# A minibinder for a Cytophagia DUF4468 protein

The site on this DUF4468 domain-containing protein from Cytophagia poses a problem of mixed chemistry. Aromatic and aliphatic side chains lie among lysines and glutamates, so a binder has to cover greasy surface while leaving the nearby charges with water or a polar partner.

Target sequence, which may be one domain of the protein: MKRSLIYLALFFSSGWAVAQNSAELEKRNGFKDIKLGTPIDSIKGATFKSESTNKEGQLSKIYAVDYPVYKNIGDIIVEAVELTTYKGLIYIIKVVTVKDTRLMKGMELALGKSEWDLRNEQYFWKSENLILTFKAVEKDKIELTYTSFPILKKMKDDKKKEVENIADDF

Starting minibinder, 67 residues: NPMTPEEIQALGERTQETGSEELLKEFVRQIKLLNPKDRAKLVRFGYSLFYWFAGPRMLALFRKYMQ

Structure prediction before any mutation:
């Protein structure tokens, strides 16, 4: 107990408090000009790829994006951009890059210090309306994932309404 | 005294920030005291931390001490 307080005091007194720049993450609200909560029909180079259904039976449509502006983050090669939609609105953006330490340095320059999620074993930045995660995949790649909280809430609310309608109509 | 996984994570972060080999040895020692599931998580955290934020020397020392 006292040891935990000592670590907290040392952590806060380390001489730097590089907070996440959640305002910058919120302002960006996505990858380049691809914004969370916008219609999939507005995205150049998006092609339907597949569908998925969550445990609650809700349908998402997945699109691959192939368009020149999305093929790089500076000099870092982007290998894939994938968009997941609910009722035509983008709520997940996945960006797969080659593994390059400059990516994390650049992201921390823009968004502040990342945090490590011990449970999910990935770095993240979080704002009021979205989370951006950074995860090593396939030994040599990075997967960036932007996830919209407002659309996740809409999915939860829609399911709640569906269940309530059943309760009212049987 | 064994530390919790969250305390060990904080120790690892301080180790990376300072470059202290003394702290690195304690970080590794605490990892080795964890149950197998939590140990695996903290080992992966340590490798990730030193790869992205520290550089090859600290990463190599971490690898050496984990053996």
């Amino acid at each position: 107990m006292k040891r935990s307080l000592i670590y907290l005091a040392l952590f806060f007194s380390s001489g730097w408090a590089v907070a996440q720049n959640s305002a910058e993450l919120e302002k960006r609200n996505g990858f380049k000009d691809i914004k969370l909560g916008t219609p999939i029909d507005s995205i150049k180079g998006a092609t339907f790829k597949s569908e998925s259904t969550n445990k609650e039976g809700q349908l998402s449509k997945i699109y691959a994006v192939d368009y020149p502006v999305y093929k790089n983050i500076g000099d870092i090669i982007v290998e894939a951009v994938e968009l997941t939609t609910y009722k035509g609105l983008i709520y997940i953006i996945k960006v797969v890059t080659v593994k390059d330490t400059r990516l994390m340095k650049g992201m921390e320059l823009a968004l502040g210090k990342s945090e490590w999620d011990l449970r999910n074993e990935q770095y993240f930045w979080k704002s009021e309306n979205l989370i951006l995660t950074f995860k090593a995949v396939e030994k040599d790649k990075i997967e960036l994932t932007y996830t919209s909280f407002p659309i996740l809430k809409k999915m939860k609310d829609d399911k709640k309404k569906e269940v309530e309608n059943i309760a009212d109509d049987f | 005294n064994p530390m919790t996984p969250e305390e060990i994570q904080a120790l690892g972060e301080r180790t990376q920030e300072t470059g202290s080999e003394e702290l690195l040895k304690e970080f590794v020692r605490q990892i080795k005291l964890l149950n197998p599931k939590d140990r695996a998580k903290l080992v992966r955290f340590g490798y990730s931390l030193f790869y992205w934020f520290a550089g090859p020397r600290m990463l190599a020392l971490f690898r050496k001490y984990m053996q």

All structures and binding outcomes here are a model's predictions, and none comes from an assay.

Most starting contacts come from binder helix 3, which runs from target L118 and E121, past W116 and Y123, to a patch around M104 and F134. Helix 1 reaches target W116 and K113. A script picks the mutations, which are always in the binder, and each candidate is compared with the parent sequence, meaning the best design so far.

## Helix 3 beside W116 and E121

In silico, the S48F candidate's affinity declines relative to the parent sequence. The serine rests against target W116 and hydrogen-bonds to Y123. Phenylalanine touches both, and A136 too, but cannot make that bond. Binder L49 also loses its backbone hydrogen bond to target Y123, and binder W52 its contact with that ring. The bulkier side chain probably disturbs how the helix sits.

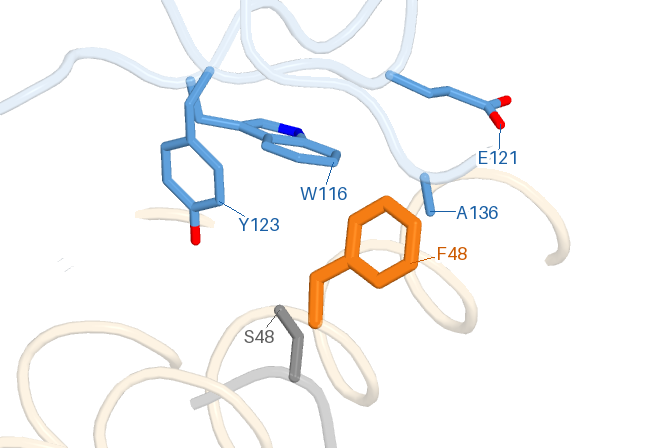
S48F beside target W116, E121, Y123 and A136, with the old side chain gray, the new one orange and target residues blue. Throughout, dashed lines are the polar contacts of just the one model drawn; the text follows the consensus of the predictions, so the two can differ.

Taken alone, R44K is predicted to bind about as tightly as the parent sequence. Lysine keeps arginine's salt bridge to target E121 and also lies against that residue, while binder Q9 gains contact with target L118. Either positive side chain seems to serve, and the parent keeps R44.

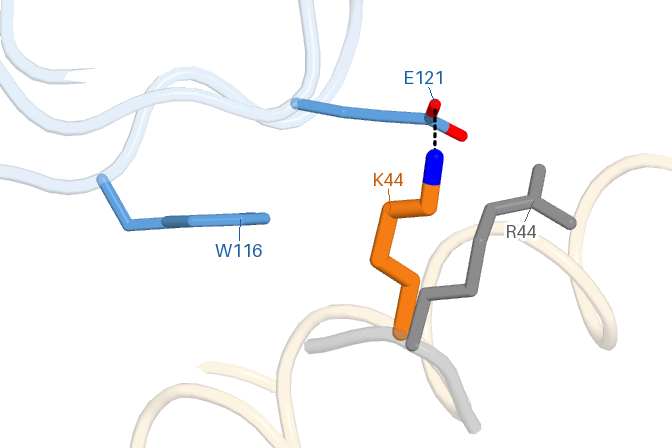
R44K with target W116 and E121.

## Helix 1 and the length of helix 3

R14N likely makes a much looser binder, according to the model. Binder R14, in helix 1, has no steady target contact, yet the candidate cannot be placed on the target with confidence. The contacts do not explain this, though asparagine's poor helix propensity could contribute.

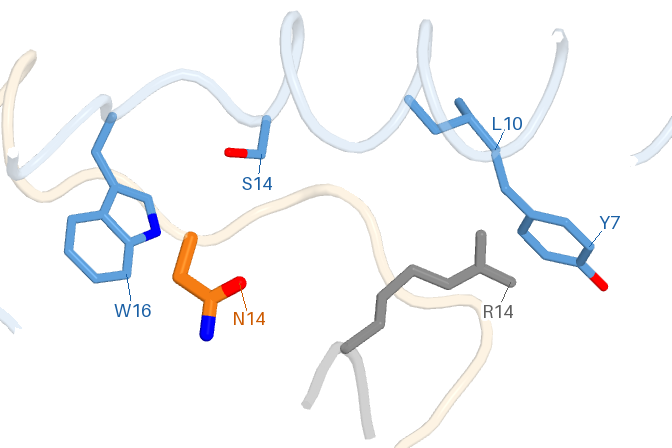
R14N laid onto the parent's pose, with target Y7, L10, S14 and W16.

Computed affinity falls with F53M. At the end of helix 3, phenylalanine lies against target M104, E108 and Y123, and methionine reaches the same residues. The difference may be one of shape, with a flexible chain fitting less well than a flat ring.

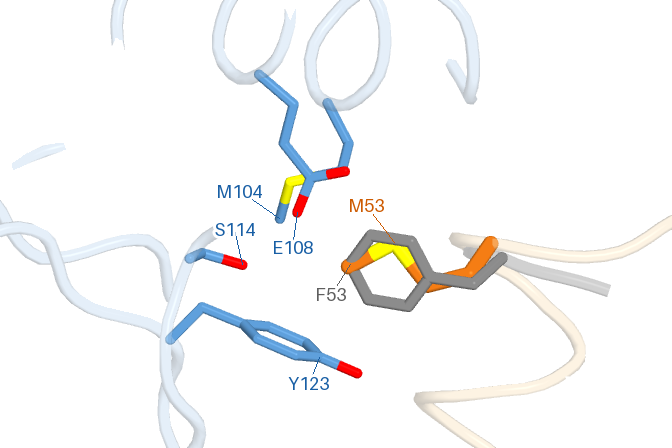
F53M with target M104, E108, S114 and Y123.

Taken together, R14W, K41I and S48K are predicted to bind far less tightly than the parent sequence. No reliable pose emerges. Isoleucine cannot reproduce K41's salt bridge to target E121 or its hydrogen bond to the R119 backbone, and lysine puts a long, charged chain beside target W116. With R14 also changed, the loss cannot be assigned to any one mutation.

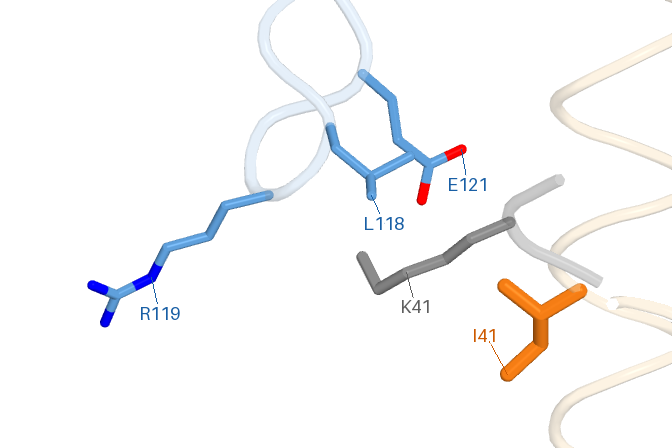
K41I laid onto the parent's pose, with target L118, R119 and E121.

N1V, K41R and F53M together likely leave modelled binding neither tighter nor looser. Position 1 stays off the target, and M53 keeps the phenylalanine's neighbors. R41 only grazes target L118 and E121, giving up the lysine's polar bonds. Binder E6 and Q9 now touch target L118 and R44 lies against E121, while W52 leaves Y123. Something appears to offset the cost of F53M, but its source is unclear. The parent is unchanged.

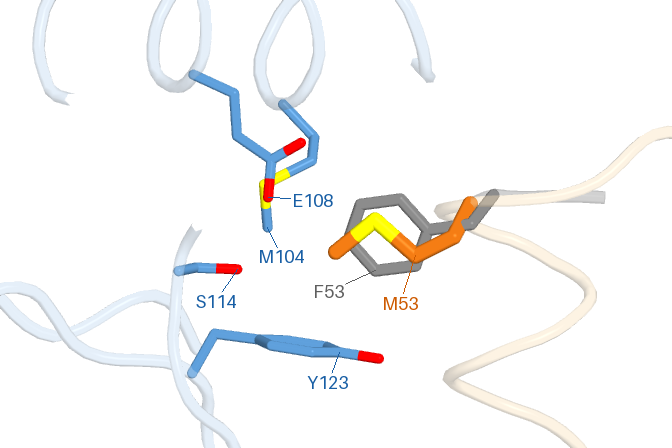
F53M in the combined candidate, with target M104, E108, S114 and Y123.

In silico, Y51Q lowers affinity. The tyrosine covers target K99 and T101, whereas glutamine only brushes K99. Binder R44 gains packing against target E121, but W52 loses contact with D100, M104 and Y123. The ring at 51 may both cover target surface and help seat the neighboring tryptophan.

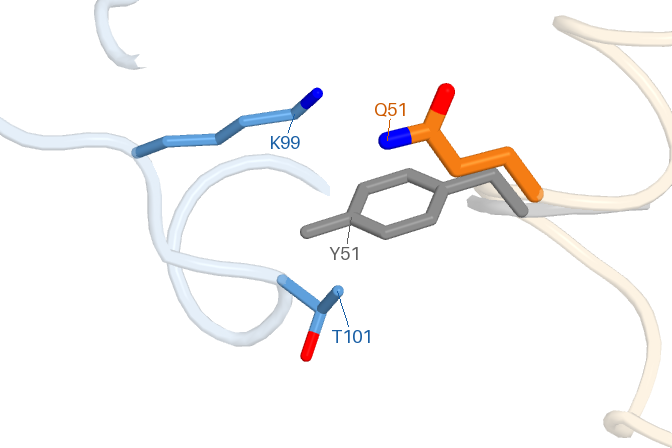
Y51Q with target K99 and T101.

## The edges of the interface

The E7I candidate is expected to bind more tightly than the parent sequence. The glutamate in helix 1 has no steady partner, while isoleucine lightly touches Y7 and L10 near the target's N-terminus. The backbone of binder N1 also bonds to target R3, and binder R14 meets target A9. A nonpolar side chain may suit this greasy stretch, though its contacts are faint. E7I joins the parent sequence.

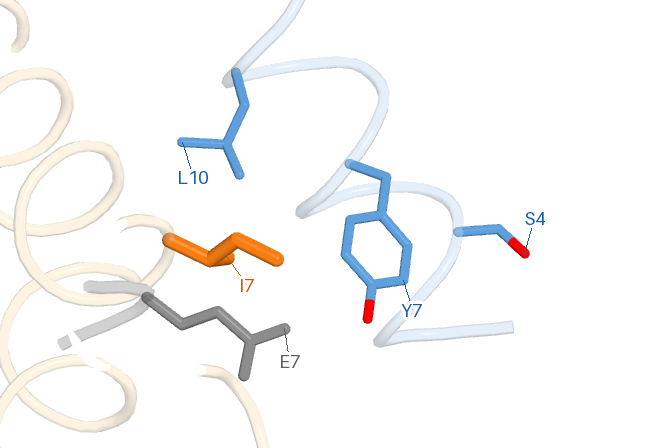
E7I with target S4, Y7 and L10.

A54S likely makes a tighter binder in the model. Neither residue at this loop position after helix 3 steadily touches the target, and the recent contacts with target R3 and A9 disappear. The interface therefore offers no explanation for the gain. The parent sequence now carries E7I and A54S.

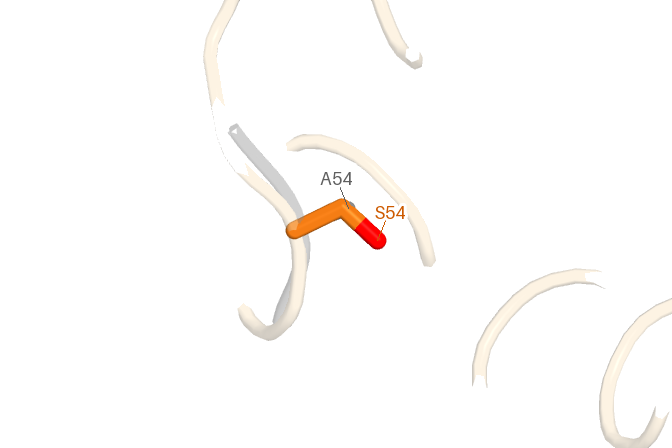
A54S, with no target residue close enough to draw.

## Contacts around M104, W116 and Y123

Computed affinity drops sharply with F53H. Histidine keeps phenylalanine's contacts with target M104 and Y123 and replaces packing on E108 with a hydrogen bond. Binder R44 gains packing against target E121, but the salt bridge from binder E17 to target K113 is lost. In this sequence, the new bond may not repay the burial of a more polar ring and the broken ion pair.

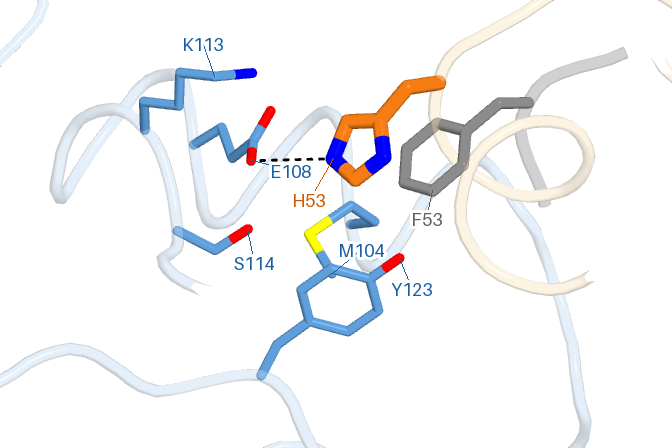
F53H with target M104, E108, K113, S114 and Y123.

On its own, Q9W is predicted to bind far more weakly than the parent sequence. Glutamine both lies against target W116 and hydrogen-bonds to its backbone, while tryptophan keeps only the packing. The salt bridges from binder E17 to target K113 and from binder K41 to target E121 also vanish, suggesting that the large ring shifts the binder.

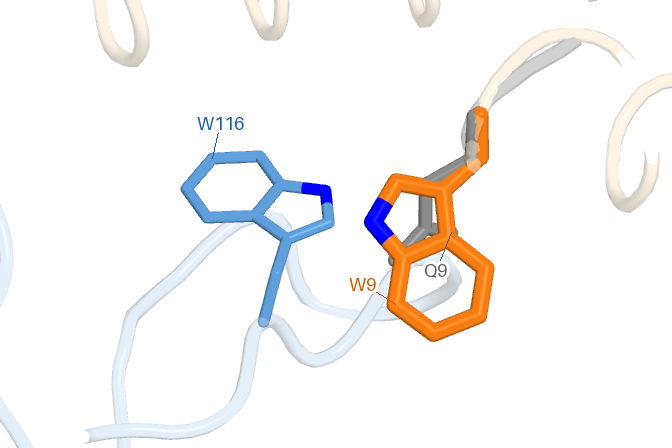
Q9W beside target W116, with the old binder laid onto the new pose.

W52Q likely loosens modelled binding. Tryptophan spans target K99, D100, T101, M104, Y123, F134 and I142, the broadest footprint of any binder residue. Glutamine reaches only Y123 and F134, and is probably too small and polar to fill this largely hydrophobic pocket.

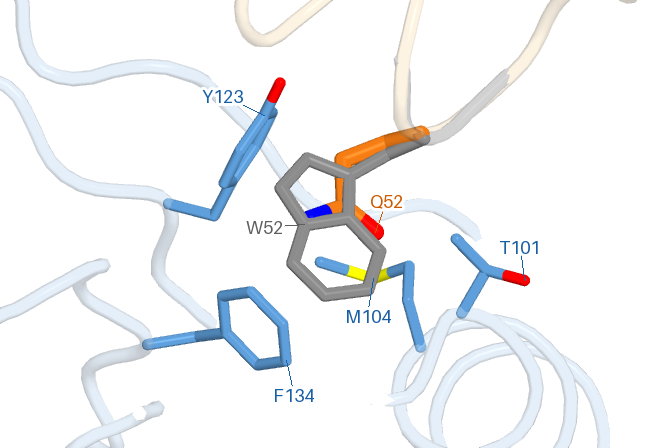
W52Q with target T101, M104, Y123 and F134, the old binder laid onto the new pose.

In silico, the F53Y candidate's affinity falls far below that of the parent sequence. Tyrosine retains phenylalanine's contacts and adds hydrogen bonds to target E108 and S114, while the backbone of binder S48 bonds to target Y123. The contacts alone would not suggest a loss. The hydroxyl may make the ring too long for the space, or be costly to strip of water.

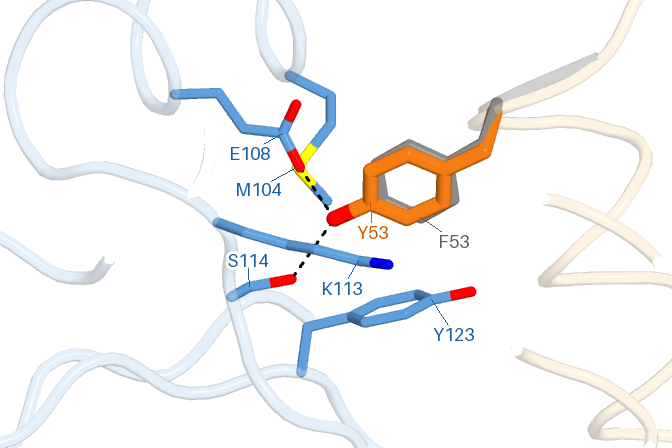
F53Y with target M104, E108, K113, S114 and Y123.

Taken alone, W52R is expected to bind far less tightly than the parent sequence. The model finds no convincing placement for it. Arginine would bring a charge into the pocket that tryptophan fills, among target M104, F134 and I142, which plausibly costs more than the neutral glutamine does.

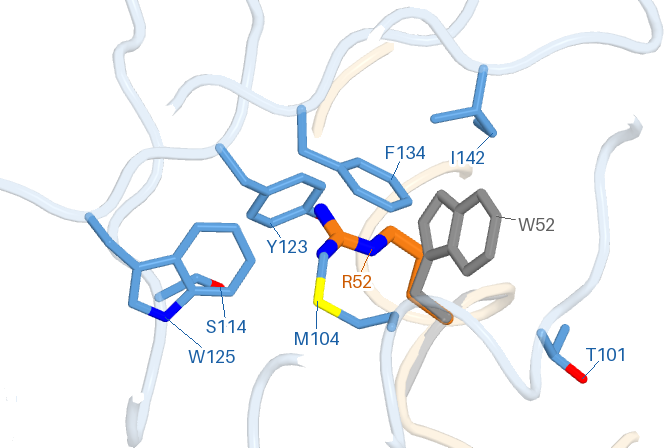
W52R laid onto the parent's pose, with target T101, M104, S114, Y123, W125, F134 and I142.

I7E, S48A and F53H together likely make a tighter binder, by the model's estimate. Position 7 returns to glutamate, and by now neither residue there steadily touches the target. A48 stays against target W116 but gives up serine's hydrogen bond to Y123. H53 lies against target M104 and Y123 and hydrogen-bonds to both E108 and Y123. Binder W52 loses contact with target Y123, while the E17 salt bridge survives.

Since F53H alone is strongly unfavorable, its value evidently depends on context. Removing the serine hydroxyl may free target Y123 to pair with histidine, but no candidate isolates S48A. All three mutations enter the parent sequence.

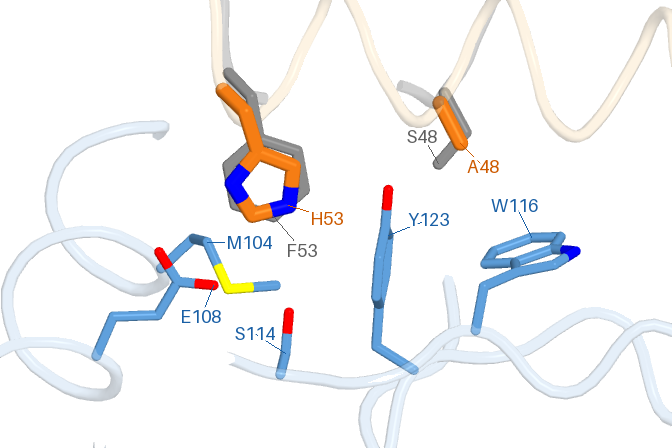
F53H and S48A with target M104, E108, S114, W116 and Y123.

Computed affinity declines steeply with H53Y. Tyrosine touches target M104, E108 and Y123 and hydrogen-bonds to E108 and S114, but lacks histidine's bond to Y123. It fares badly in both backgrounds, consistent with a site too short for a ring tipped with a hydroxyl.

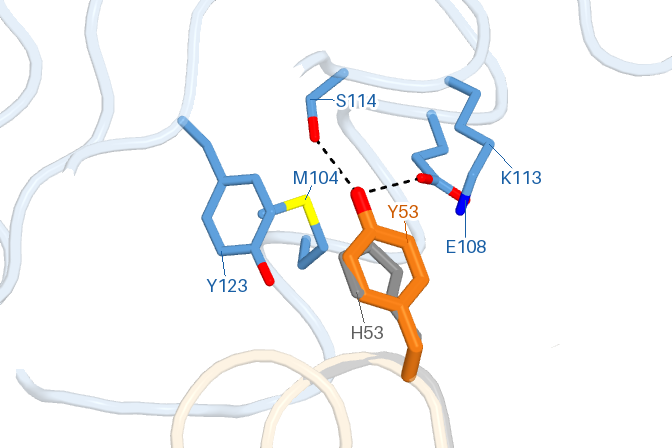
H53Y with target M104, E108, K113, S114 and Y123.

## In and around helices 3 and 4

By itself, K64R is predicted to bind as tightly as the parent sequence. This helix 4 position has no steady target contact with either residue, and the charge is conserved. The parent keeps K64.

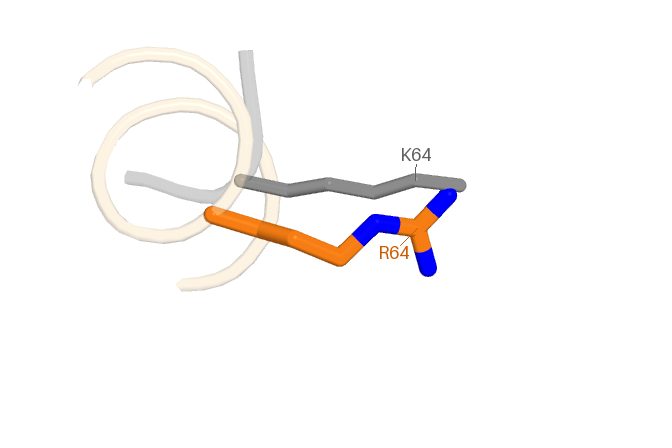
K64R, with no target residue near enough to draw.

Y47E likely leaves modelled binding neither tighter nor looser. Although it sits in helix 3, neither tyrosine nor glutamate steadily contacts the target, which probably explains why so large a chemical change is tolerated. The parent keeps Y47.

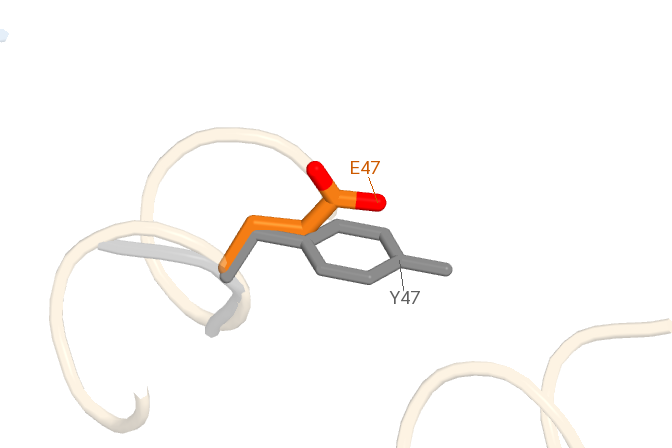
Y47E, with no target residue close enough to show.

In silico, A48P sharply reduces affinity. Alanine rests on target W116, whereas the proline candidate has no dependable pose. Proline lacks the backbone NH needed within a helix and probably distorts the segment that carries most of the interface.

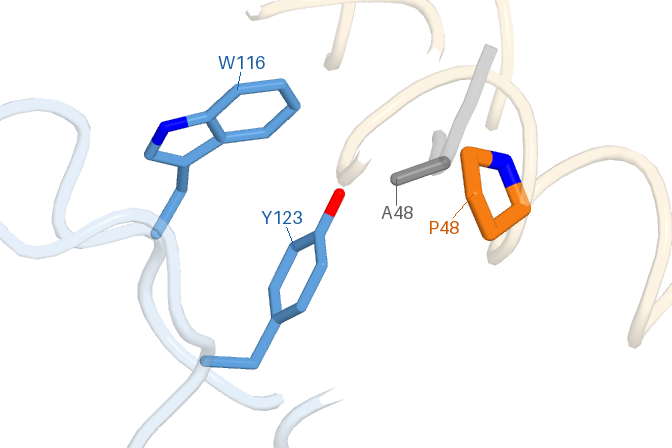
A48P laid onto the parent's pose, with target W116 and Y123.

## What the target wants

The best design differs from the start by S48A, F53H and A54S. It has a confidently modelled interface and is predicted to bind far more tightly.

Its sequence: NPMTPEEIQALGERTQETGSEELLKEFVRQIKLLNPKDRAKLVRFGYALFYWHSGPRMLALFRKYMQ

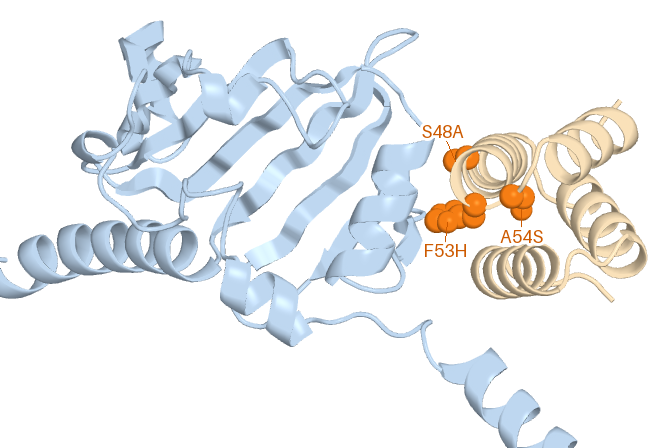
The whole complex, with the target pale blue, the binder pale orange and side chains that differ from the start as orange spheres.

The predictions favor an intact helix 3 with large aromatics near its end: W52 in the pocket at target M104, F134 and I142, and Y51 over target K99 and T101. Position 48 is best kept small. Position 53 suits a compact ring, either phenylalanine or, in the sequence with A48 and E7, histidine bonded to target E108 and Y123.

Around this core, the favored design pairs K41 and a positive residue at 44 with target E121, E17 with target K113, and Q9 with the target W116 backbone. Binder L42 and F45 cover target L118 and W116, and the L49 backbone bonds to target Y123, though these positions are never varied. Serine at 54 and arginine at 14 are preferred for reasons the contacts do not reveal, while 47 and 64 tolerate the changes tried.

The predictions argue against bulk at 9 or 48, proline at 48, glutamine at 51 or 52, arginine at 52 and tyrosine at 53, even where the new side chain adds contacts or hydrogen bonds.